# Tuning a minibinder against the ThsB TIR-like protein

The starting design was an 82-residue minibinder that laid its β-sheet against a bacterial Thoeris protein, the ThsB TIR-like domain-containing protein.

Target: MPKRKTFYSFHFKNDVMRVQQIRNIGSLEDNKPVSANDWETVKKSGDASIKKWIDDNMDGRTCVVVLIGEETASRPWVKYEIEKAWKDGRGLLGIHIHSLNCPNNGKGSMGASPFTGLKFTDSDGKVKTIPCKNPSVNNAYNDIKDNLEKWIEEAIALRA

Starting binder: ETELEKEAKEFAEEVLKKIYDLDDDTEIELSAKKKGDGVYHVTATLDGETYELAAFADDNGDFTFLWVLTPDGDWILAFVKN

Folding the sequences together gives this model.
């Protein structure tokens, strides 16, 4: 199977070291995670530039994966990213990453789902539930490594 | 010193010798301290220079990642066990 191109949404400051572990999963070699959340570079350019950056980096990607840390749901642009992914027919998947370690701070606390309060309706008018995975506390990396490709395919299939 | 702290030192030594192309008999002074569940900080001293590292172990006790602390205070991921 060709590897899926994905857009990763995450809180850069809090979670970049957790996300680096995911970027090293070999199944993603052709779909390098986009650093969509390099907040310092993009925020100086204003809202229109932020939207263009998101649009450009999501272009050609069949799935959006929200990597959910403690503060991911409160990111200014996370809801725009989610709504755009759904509107454009992309797969949409959440993965809680708080149980991945950080060198300074170890494991984090589970964050709120950024999907809460959003309604996801398919073309037939049926409400859909977005898959949101919670890897095991003691084996989070291996759970993600072993399942990420499967979870992405499931999320894409939901849009069929 | 716990068994996993000893293993963290062995992992860090093996990786340092590999990534810096050091002779197998190079003397490295190592100490380790558990900092959290699956997180071990390792201090390595070589030729009077001290390096701060972090080694991550999975639930089976297998070490998978080695991080190096830069002089600027940033952690970089130096090694991933495939």
């Amino acid at each position: 199977m060709p590897k899926r191109k994905t857009f990763y949404s995450f809180h850069f400051k809090n979670d970049v070291m957790r996300v680096q572990q995911i970027r090293n999963i070999g199944s993603l070699e052709d779909n390098k995670p986009v650093s969509a959340n390099d907040w310092e570079t993009v925020k100086k350019s204003g809202d229109a530039s932020i939207k263009k950056w998101i649009d450009d980096n999501m272009d050609g990607r069949t799935c959006v994966v929200v990597l959910i840390g403690e503060e991911t749901a409160s990111r200014p642009w996370v809801k725009y990213e989610i709504e755009k992914a759904w509107k454009d027919g992309r797969g949409l998947l959440g993965i809680h990453i708080h149980s991945l370690n950080c060198p300074n701070n170890g494991k984090g606390s589970m964050g709120a789902s950024p999907f809460t309060g959003l309604k996801f309706t398919d073309s037939d008018g049926k409400v859909k539930t977005i898959p949101c995975k919670n890897p095991s506390v003691n084996n989070a990396y291996n759970d993600i490594k072993d399942n990420l490709e499967k979870w992405i395919e499931e999320a894409i299939a939901l849009r069929a | 010193e716990t068994e996993l702290e000893k293993e963290a030192k062995e992992f860090a030594e093996e990786v340092l010798k590999k990534i810096y192309d050091l002779d197998d008999d190079t003397e490295i002074e190592l100490s380790a301290k558990k900092k959290g569940d699956g997180v071990y900080h390792v201090t390595a001293t070589l030729d009077g220079e001290t390096y701060e590292l972090a080694a991550f172990a999975d639930d089976n006790g297998d070490f998978t990642f080695l991080w190096v602390l830069t002089p600027d205070g940033d952690w970089i991921l130096a090694f991933v066990k495939n």

All structures and binding effects here were computational predictions, not measurements.

The binder's F56, F65, W67 and W75 formed an aromatic patch spanning two target features: a helical surface carrying M17, Q20, Q21 and Y141, and the N101–N104 loop. Binder D37, H41 and W75 hydrogen-bonded to that loop. Each trial modified the baseline, meaning the best design up to that point.

## Trial 1: Y20→L

With Y20→L in the binder, the complex was predicted to be far less stable. Binder Y20 sat in the first helix without lasting target contact, yet the variant could not be placed reliably. The contacts don't explain this; perhaps the tyrosine supported the binder's fold. The change was dropped.

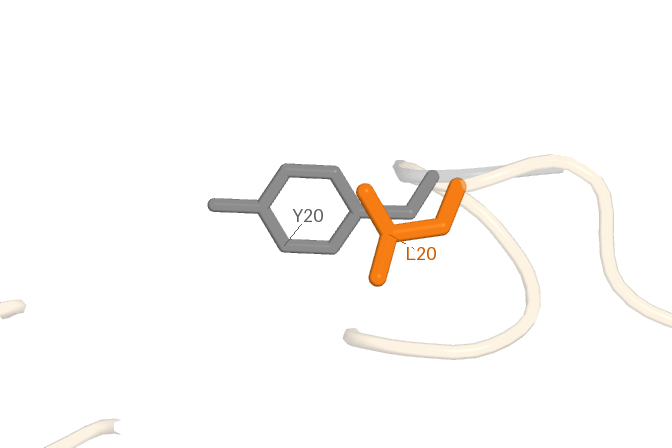
Y20→L overlaid on the earlier pose, old side chain gray and new orange, with no target residue (blue in other close-ups) near enough to draw. Dashes in these pictures mark polar contacts in a single prediction; the text counts only contacts that most of the models share.

## Trial 2: V39→I/F56→L/W67→Y

V39→I/F56→L/W67→Y was computed to be a better binder and became the baseline. On strand 4, Y67 kept tryptophan's contacts with target M17 and P103, gave up Q20, and added hydrogen bonds to Q21 and the M17 backbone. Binder I39 reached target P103 as well as N101, while L56 stayed against N101–P103 but left Q21.

Elsewhere, binder A54 met target P103, and binder W75 and L77 gained backbone hydrogen bonds to target Q20, although D37 lost its salt bridge to target K107. Tyrosine's hydroxyl plausibly suited this partly polar surface, but its contribution was not isolated.

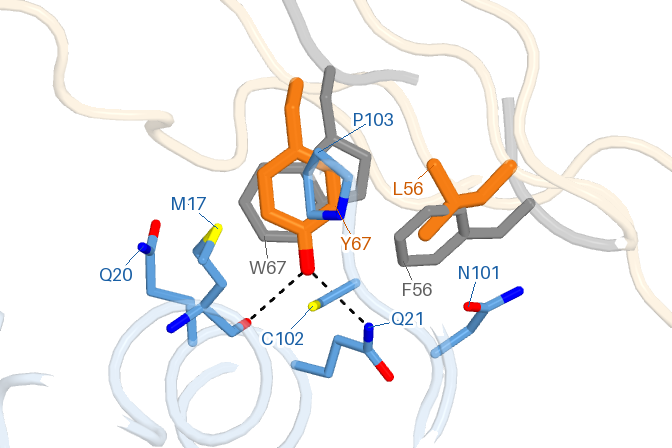
W67→Y and F56→L beside target M17, Q20, Q21 and N101–P103.

## Trial 3: D37→A/F65→W/Y67→P/W75→F

The D37→A/F65→W/Y67→P/W75→F variant was one to drop, with far worse predicted binding. No dependable pose emerged. Proline removed Y67's hydrogen-bonding hydroxyl and tends to disrupt strands, while F75 lacked the indole NH available for bonding to target N104. Either could have hurt, as could the other changes.

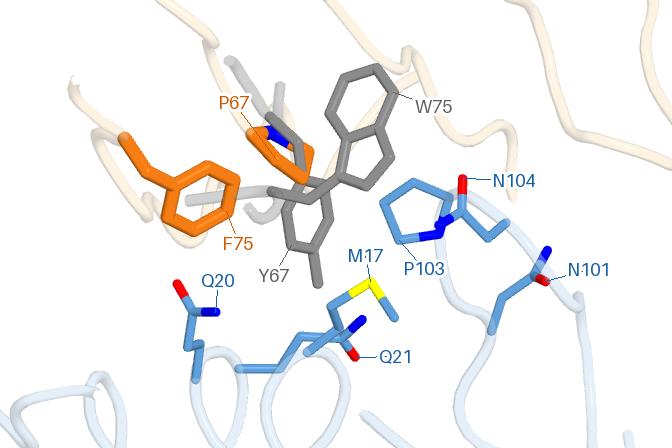
W75→F and Y67→P overlaid on the earlier pose, near target M17, Q21, P103 and N104.

## Trial 4: I39→V

Modelled binding by the I39→V variant resembled that of the baseline, so I39 stayed. The shorter strand 2 side chain lost target N101 but kept P103. Isoleucine's extra carbon therefore seemed to account for little of trial 2's gain.

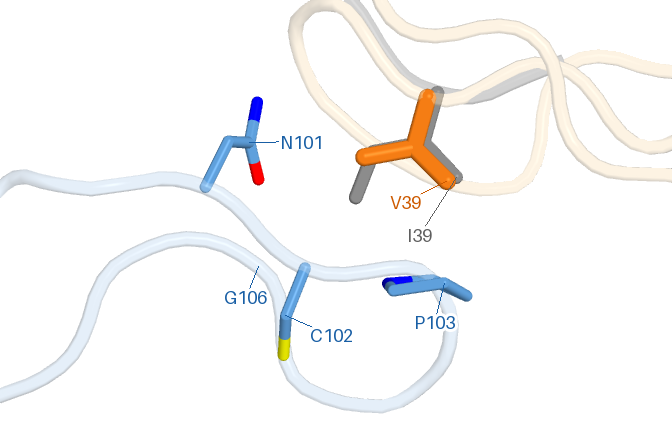
I39→V beside target N101–P103 and G106.

## Trial 5: A54→V/D59→E/F65→W/N82→W

The binder was altered by A54→V/D59→E/F65→W/N82→W, and its predicted grip loosened sharply. In the baseline, binder A54 touched target P103, D59 touched N138, and F65 lay against Q21 and Y141. All four replacements were larger, so crowding was possible, but there was no trustworthy pose to check. None was kept.

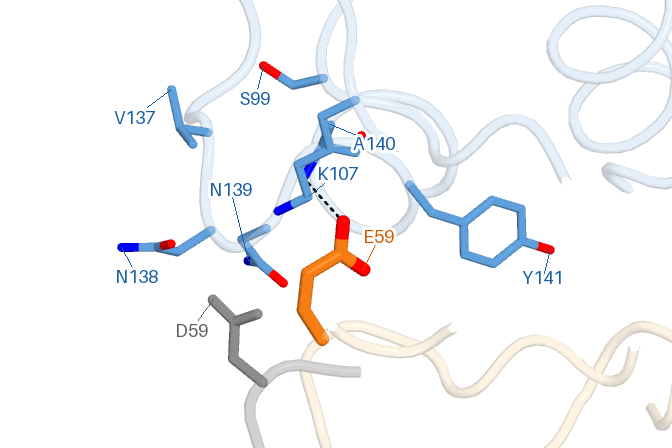
D59→E near target K107, N138 and Y141.

## Trial 6: A54→Q/F65→L/L77→A

A54→Q/F65→L/L77→A sent expected binding far below the baseline and was discarded. The binder's placement became uncertain. Alanine removed most of the strand 5 side chain that had covered target Q20 and Q21, leucine replaced the ring beside target Y141, and glutamine added polar bulk near P103. Their effects could not be separated.

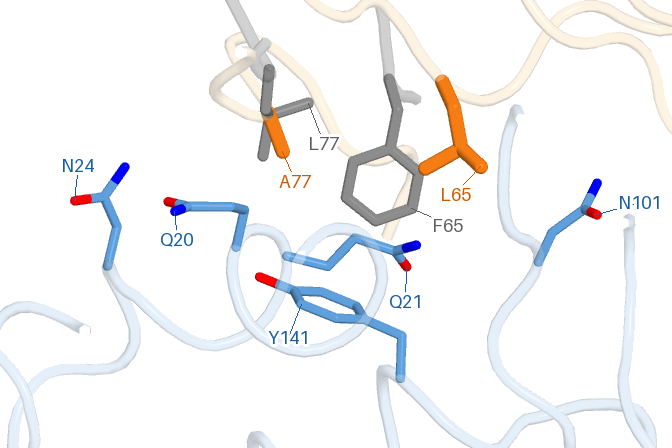
L77→A and F65→L near target Q20, Q21, N24 and Y141.

## Trial 7: A54→Q/F65→Y/Y67→Q

Once the binder acquired A54→Q/F65→Y/Y67→Q, the modelled complex was much less stable, and the baseline stood. No clear binding mode remained. Glutamine can hydrogen-bond, but at position 67 it may have been a poor substitute for a ring resting on target M17 and P103. A54→Q, shared with trial 6, was another suspect.

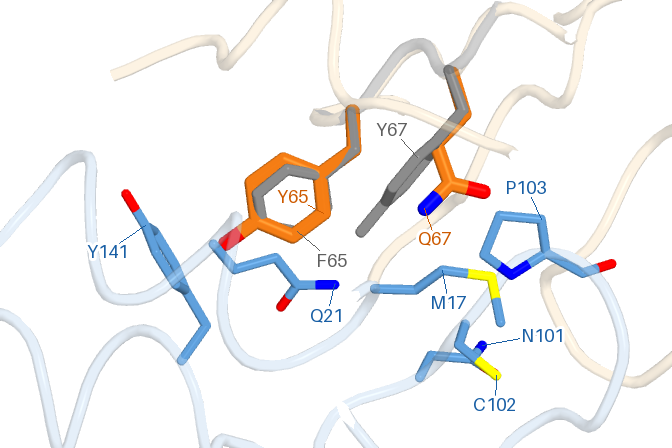
Y67→Q and F65→Y overlaid on the earlier pose, near target M17, Q21, P103 and Y141.

## Trial 8: W75→T/I76→S/N82→E

W75→T/I76→S/N82→E was predicted to make a far worse binder and was set aside. The variant had no convincing pose. Binder I76 and N82 had only grazed the target, whereas W75 had bridged target M17 and P103 and hydrogen-bonded to N104. Losing that large ring was the likeliest cause, though it was not tested alone.

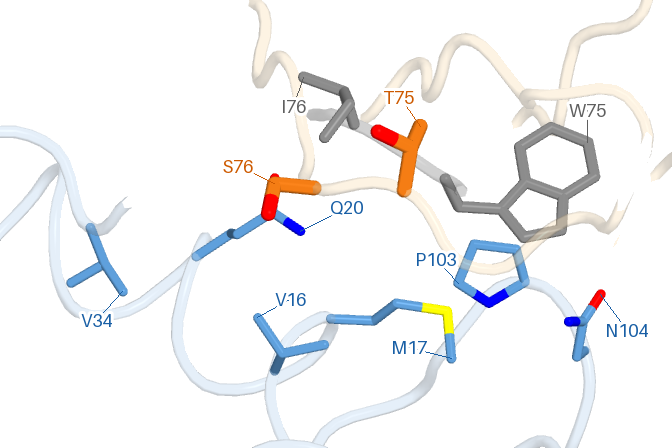
W75→T and I76→S overlaid on the earlier pose, near target M17, Q20, P103 and N104.

## Trial 9: L56→H

The L56→H variant was a reject, computed to bind far worse. Binder L56, on strand 3, had nestled against target N101, C102 and P103; with histidine, no reliable arrangement was found. Since phenylalanine had fitted here in the starting design, polarity seemed a likelier problem than ring size.

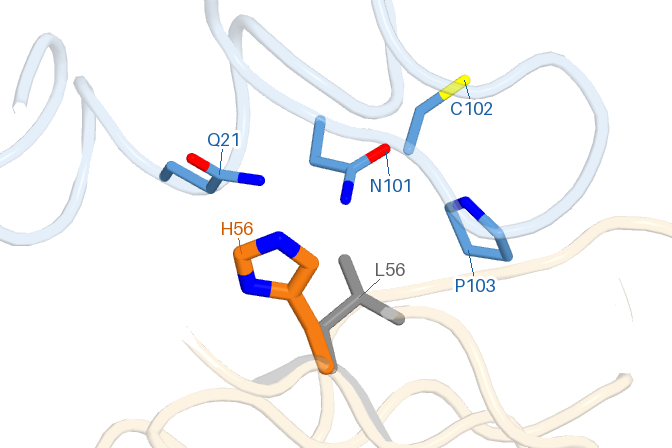
L56→H overlaid on the earlier pose, beside target Q21 and N101–P103.

## Trial 10: L56→Q/D59→T/Y67→F/L77→F

Predicted binding by L56→Q/D59→T/Y67→F/L77→F trailed the baseline badly, and nothing was carried forward. The docking was unresolved. Binder position 56 again received a polar group, and F67 lacked the hydroxyl for bonding to target Q21 and the M17 backbone. Both were plausible contributors.

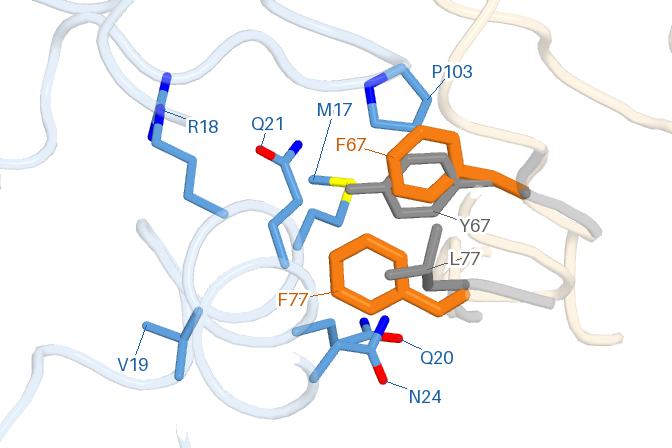
L77→F and Y67→F overlaid on the earlier pose, near target M17, Q20, Q21 and P103.

## Trial 11: D37→W/H41→I/L77→I

Changing the binder by D37→W/H41→I/L77→I greatly weakened its modelled grip, so the baseline held. Isoleucine's side chain could not reproduce H41's hydrogen bond to the target's P103 backbone, and I77 changed the shape facing target Q20 and Q21. Without a credible pose, these explanations stayed tentative.

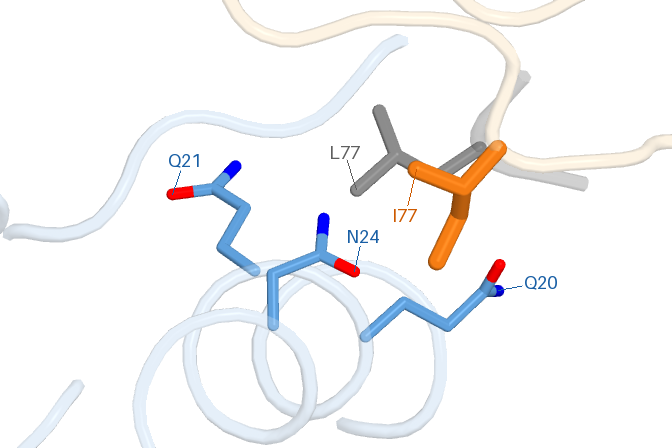
L77→I overlaid on the earlier pose, beside target Q20, Q21 and N24.

## Trial 12: I76→E

I76→E raised predicted binding and gave a new baseline. Both side chains, on strand 5, merely brushed target Q20, so the contacts don't explain the gain. Glutamate may simply have suited a position at the interface's edge.

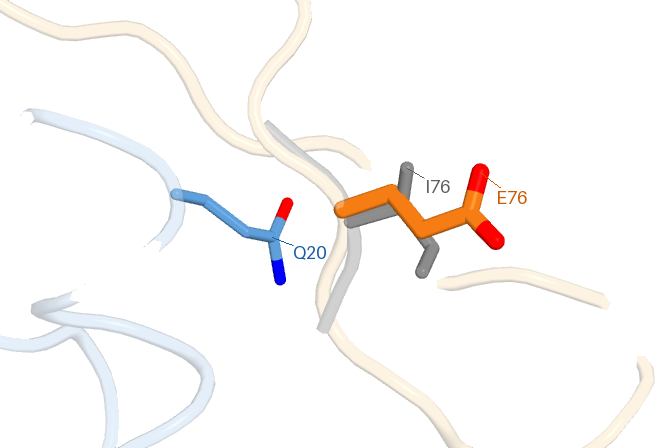
I76→E near target Q20.

## Trial 13: H41→Y/L56→M/D59→A/F65→M

With H41→Y/L56→M/D59→A/F65→M, the complex was expected to be more stable, and all four changes were kept. Binder Y41 preserved the hydrogen bond to the target's P103 backbone, M56 still covered target N101–P103, and M65 still met Q21 and Y141. Binder A59 stayed against target N138 but gave up a salt bridge that D59 had made with K107 in the baseline.

Binder N82 also gained a hydrogen bond to target Y141, while A54 lost touch with P103. Flexible, nonpolar methionines may have fitted the same surfaces more comfortably, but the credit belonged to the set.

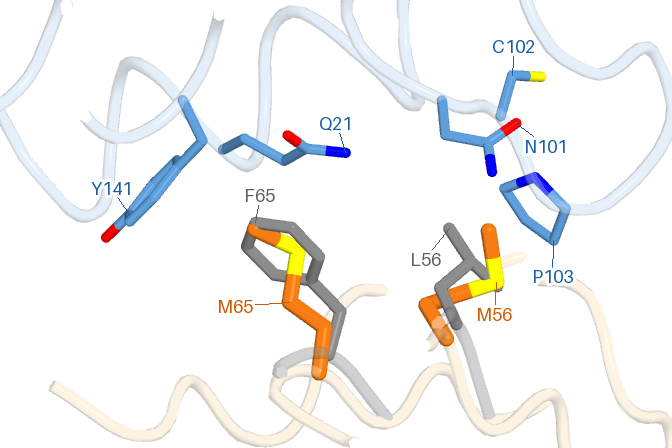
L56→M and F65→M beside target Q21, N101–P103 and Y141.

## Trial 14: E5→K/E10→A/M56→L/L69→E

E5→K/E10→A/M56→L/L69→E was computed to be a worse binder and was not adopted. Binder L56 touched only target N101, losing C102 and P103, and N82's hydrogen bond to target Y141 disappeared. The other changed positions made no persistent target contact before or after. Leucine had covered N101–P103 in earlier designs, so those changes may have acted indirectly.

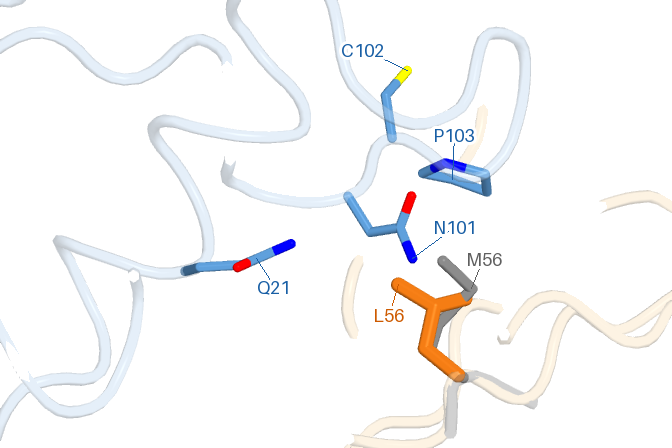
M56→L beside target Q21 and N101–P103.

## Trial 15: Y67→D

The Y67→D variant was dropped, with far weaker predicted binding. It had no well-defined pose. Aspartate removed the ring lying against target M17 and P103, was probably too short to reproduce tyrosine's hydrogen bonds, and would have put a charge in the middle of the interface.

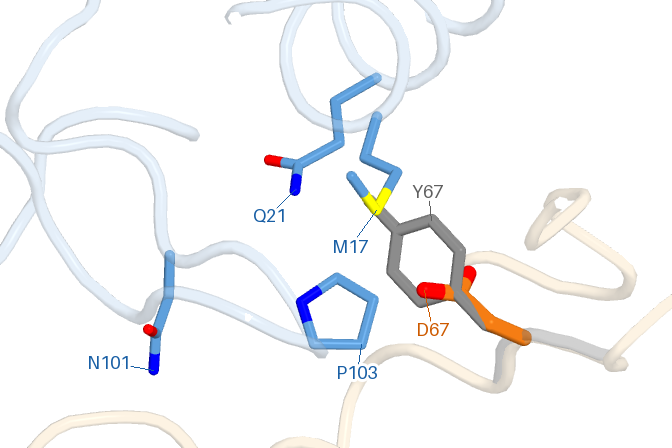
Y67→D overlaid on the earlier pose, near target M17, Q21, N101 and P103.

## What this target wants

The best design came from trial 13 and was predicted to bind far better than the start. It carried V39→I/H41→Y/F56→M/D59→A/F65→M/W67→Y/I76→E.

Final binder: ETELEKEAKEFAEEVLKKIYDLDDDTEIELSAKKKGDGIYYVTATLDGETYELAAMADANGDFTMLYVLTPDGDWELAFVKN

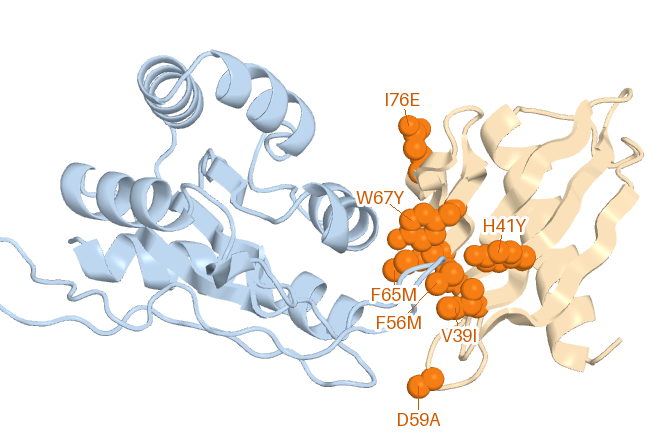
The final complex, with the target pale blue, the binder pale orange and side chains that differ from the start as orange spheres.

The predictions favored a sheet spanning the target's M17–N24 helical face and N101–P103 loop. The clearest interface preferences were tyrosine at binder position 67, combining ring contact with hydrogen bonds, and a nonpolar side chain at 56, methionine in the best design.

Support for other binder positions came mostly from grouped changes: a hydrogen-bond donor at 41, methionine or phenylalanine at 65 against target Q21 and Y141, tryptophan at 75 across M17 and P103, and leucine at 77 beside Q20. Single changes showed that binder position 39 accepted valine or isoleucine and that 76 preferred glutamate to isoleucine.

The predictions argued against polar residues at 56, aspartate at 67 and, less certainly, enlarging A54 or shrinking W75. They also favored keeping binder Y20, a reminder that a residue away from the interface is not necessarily free to change.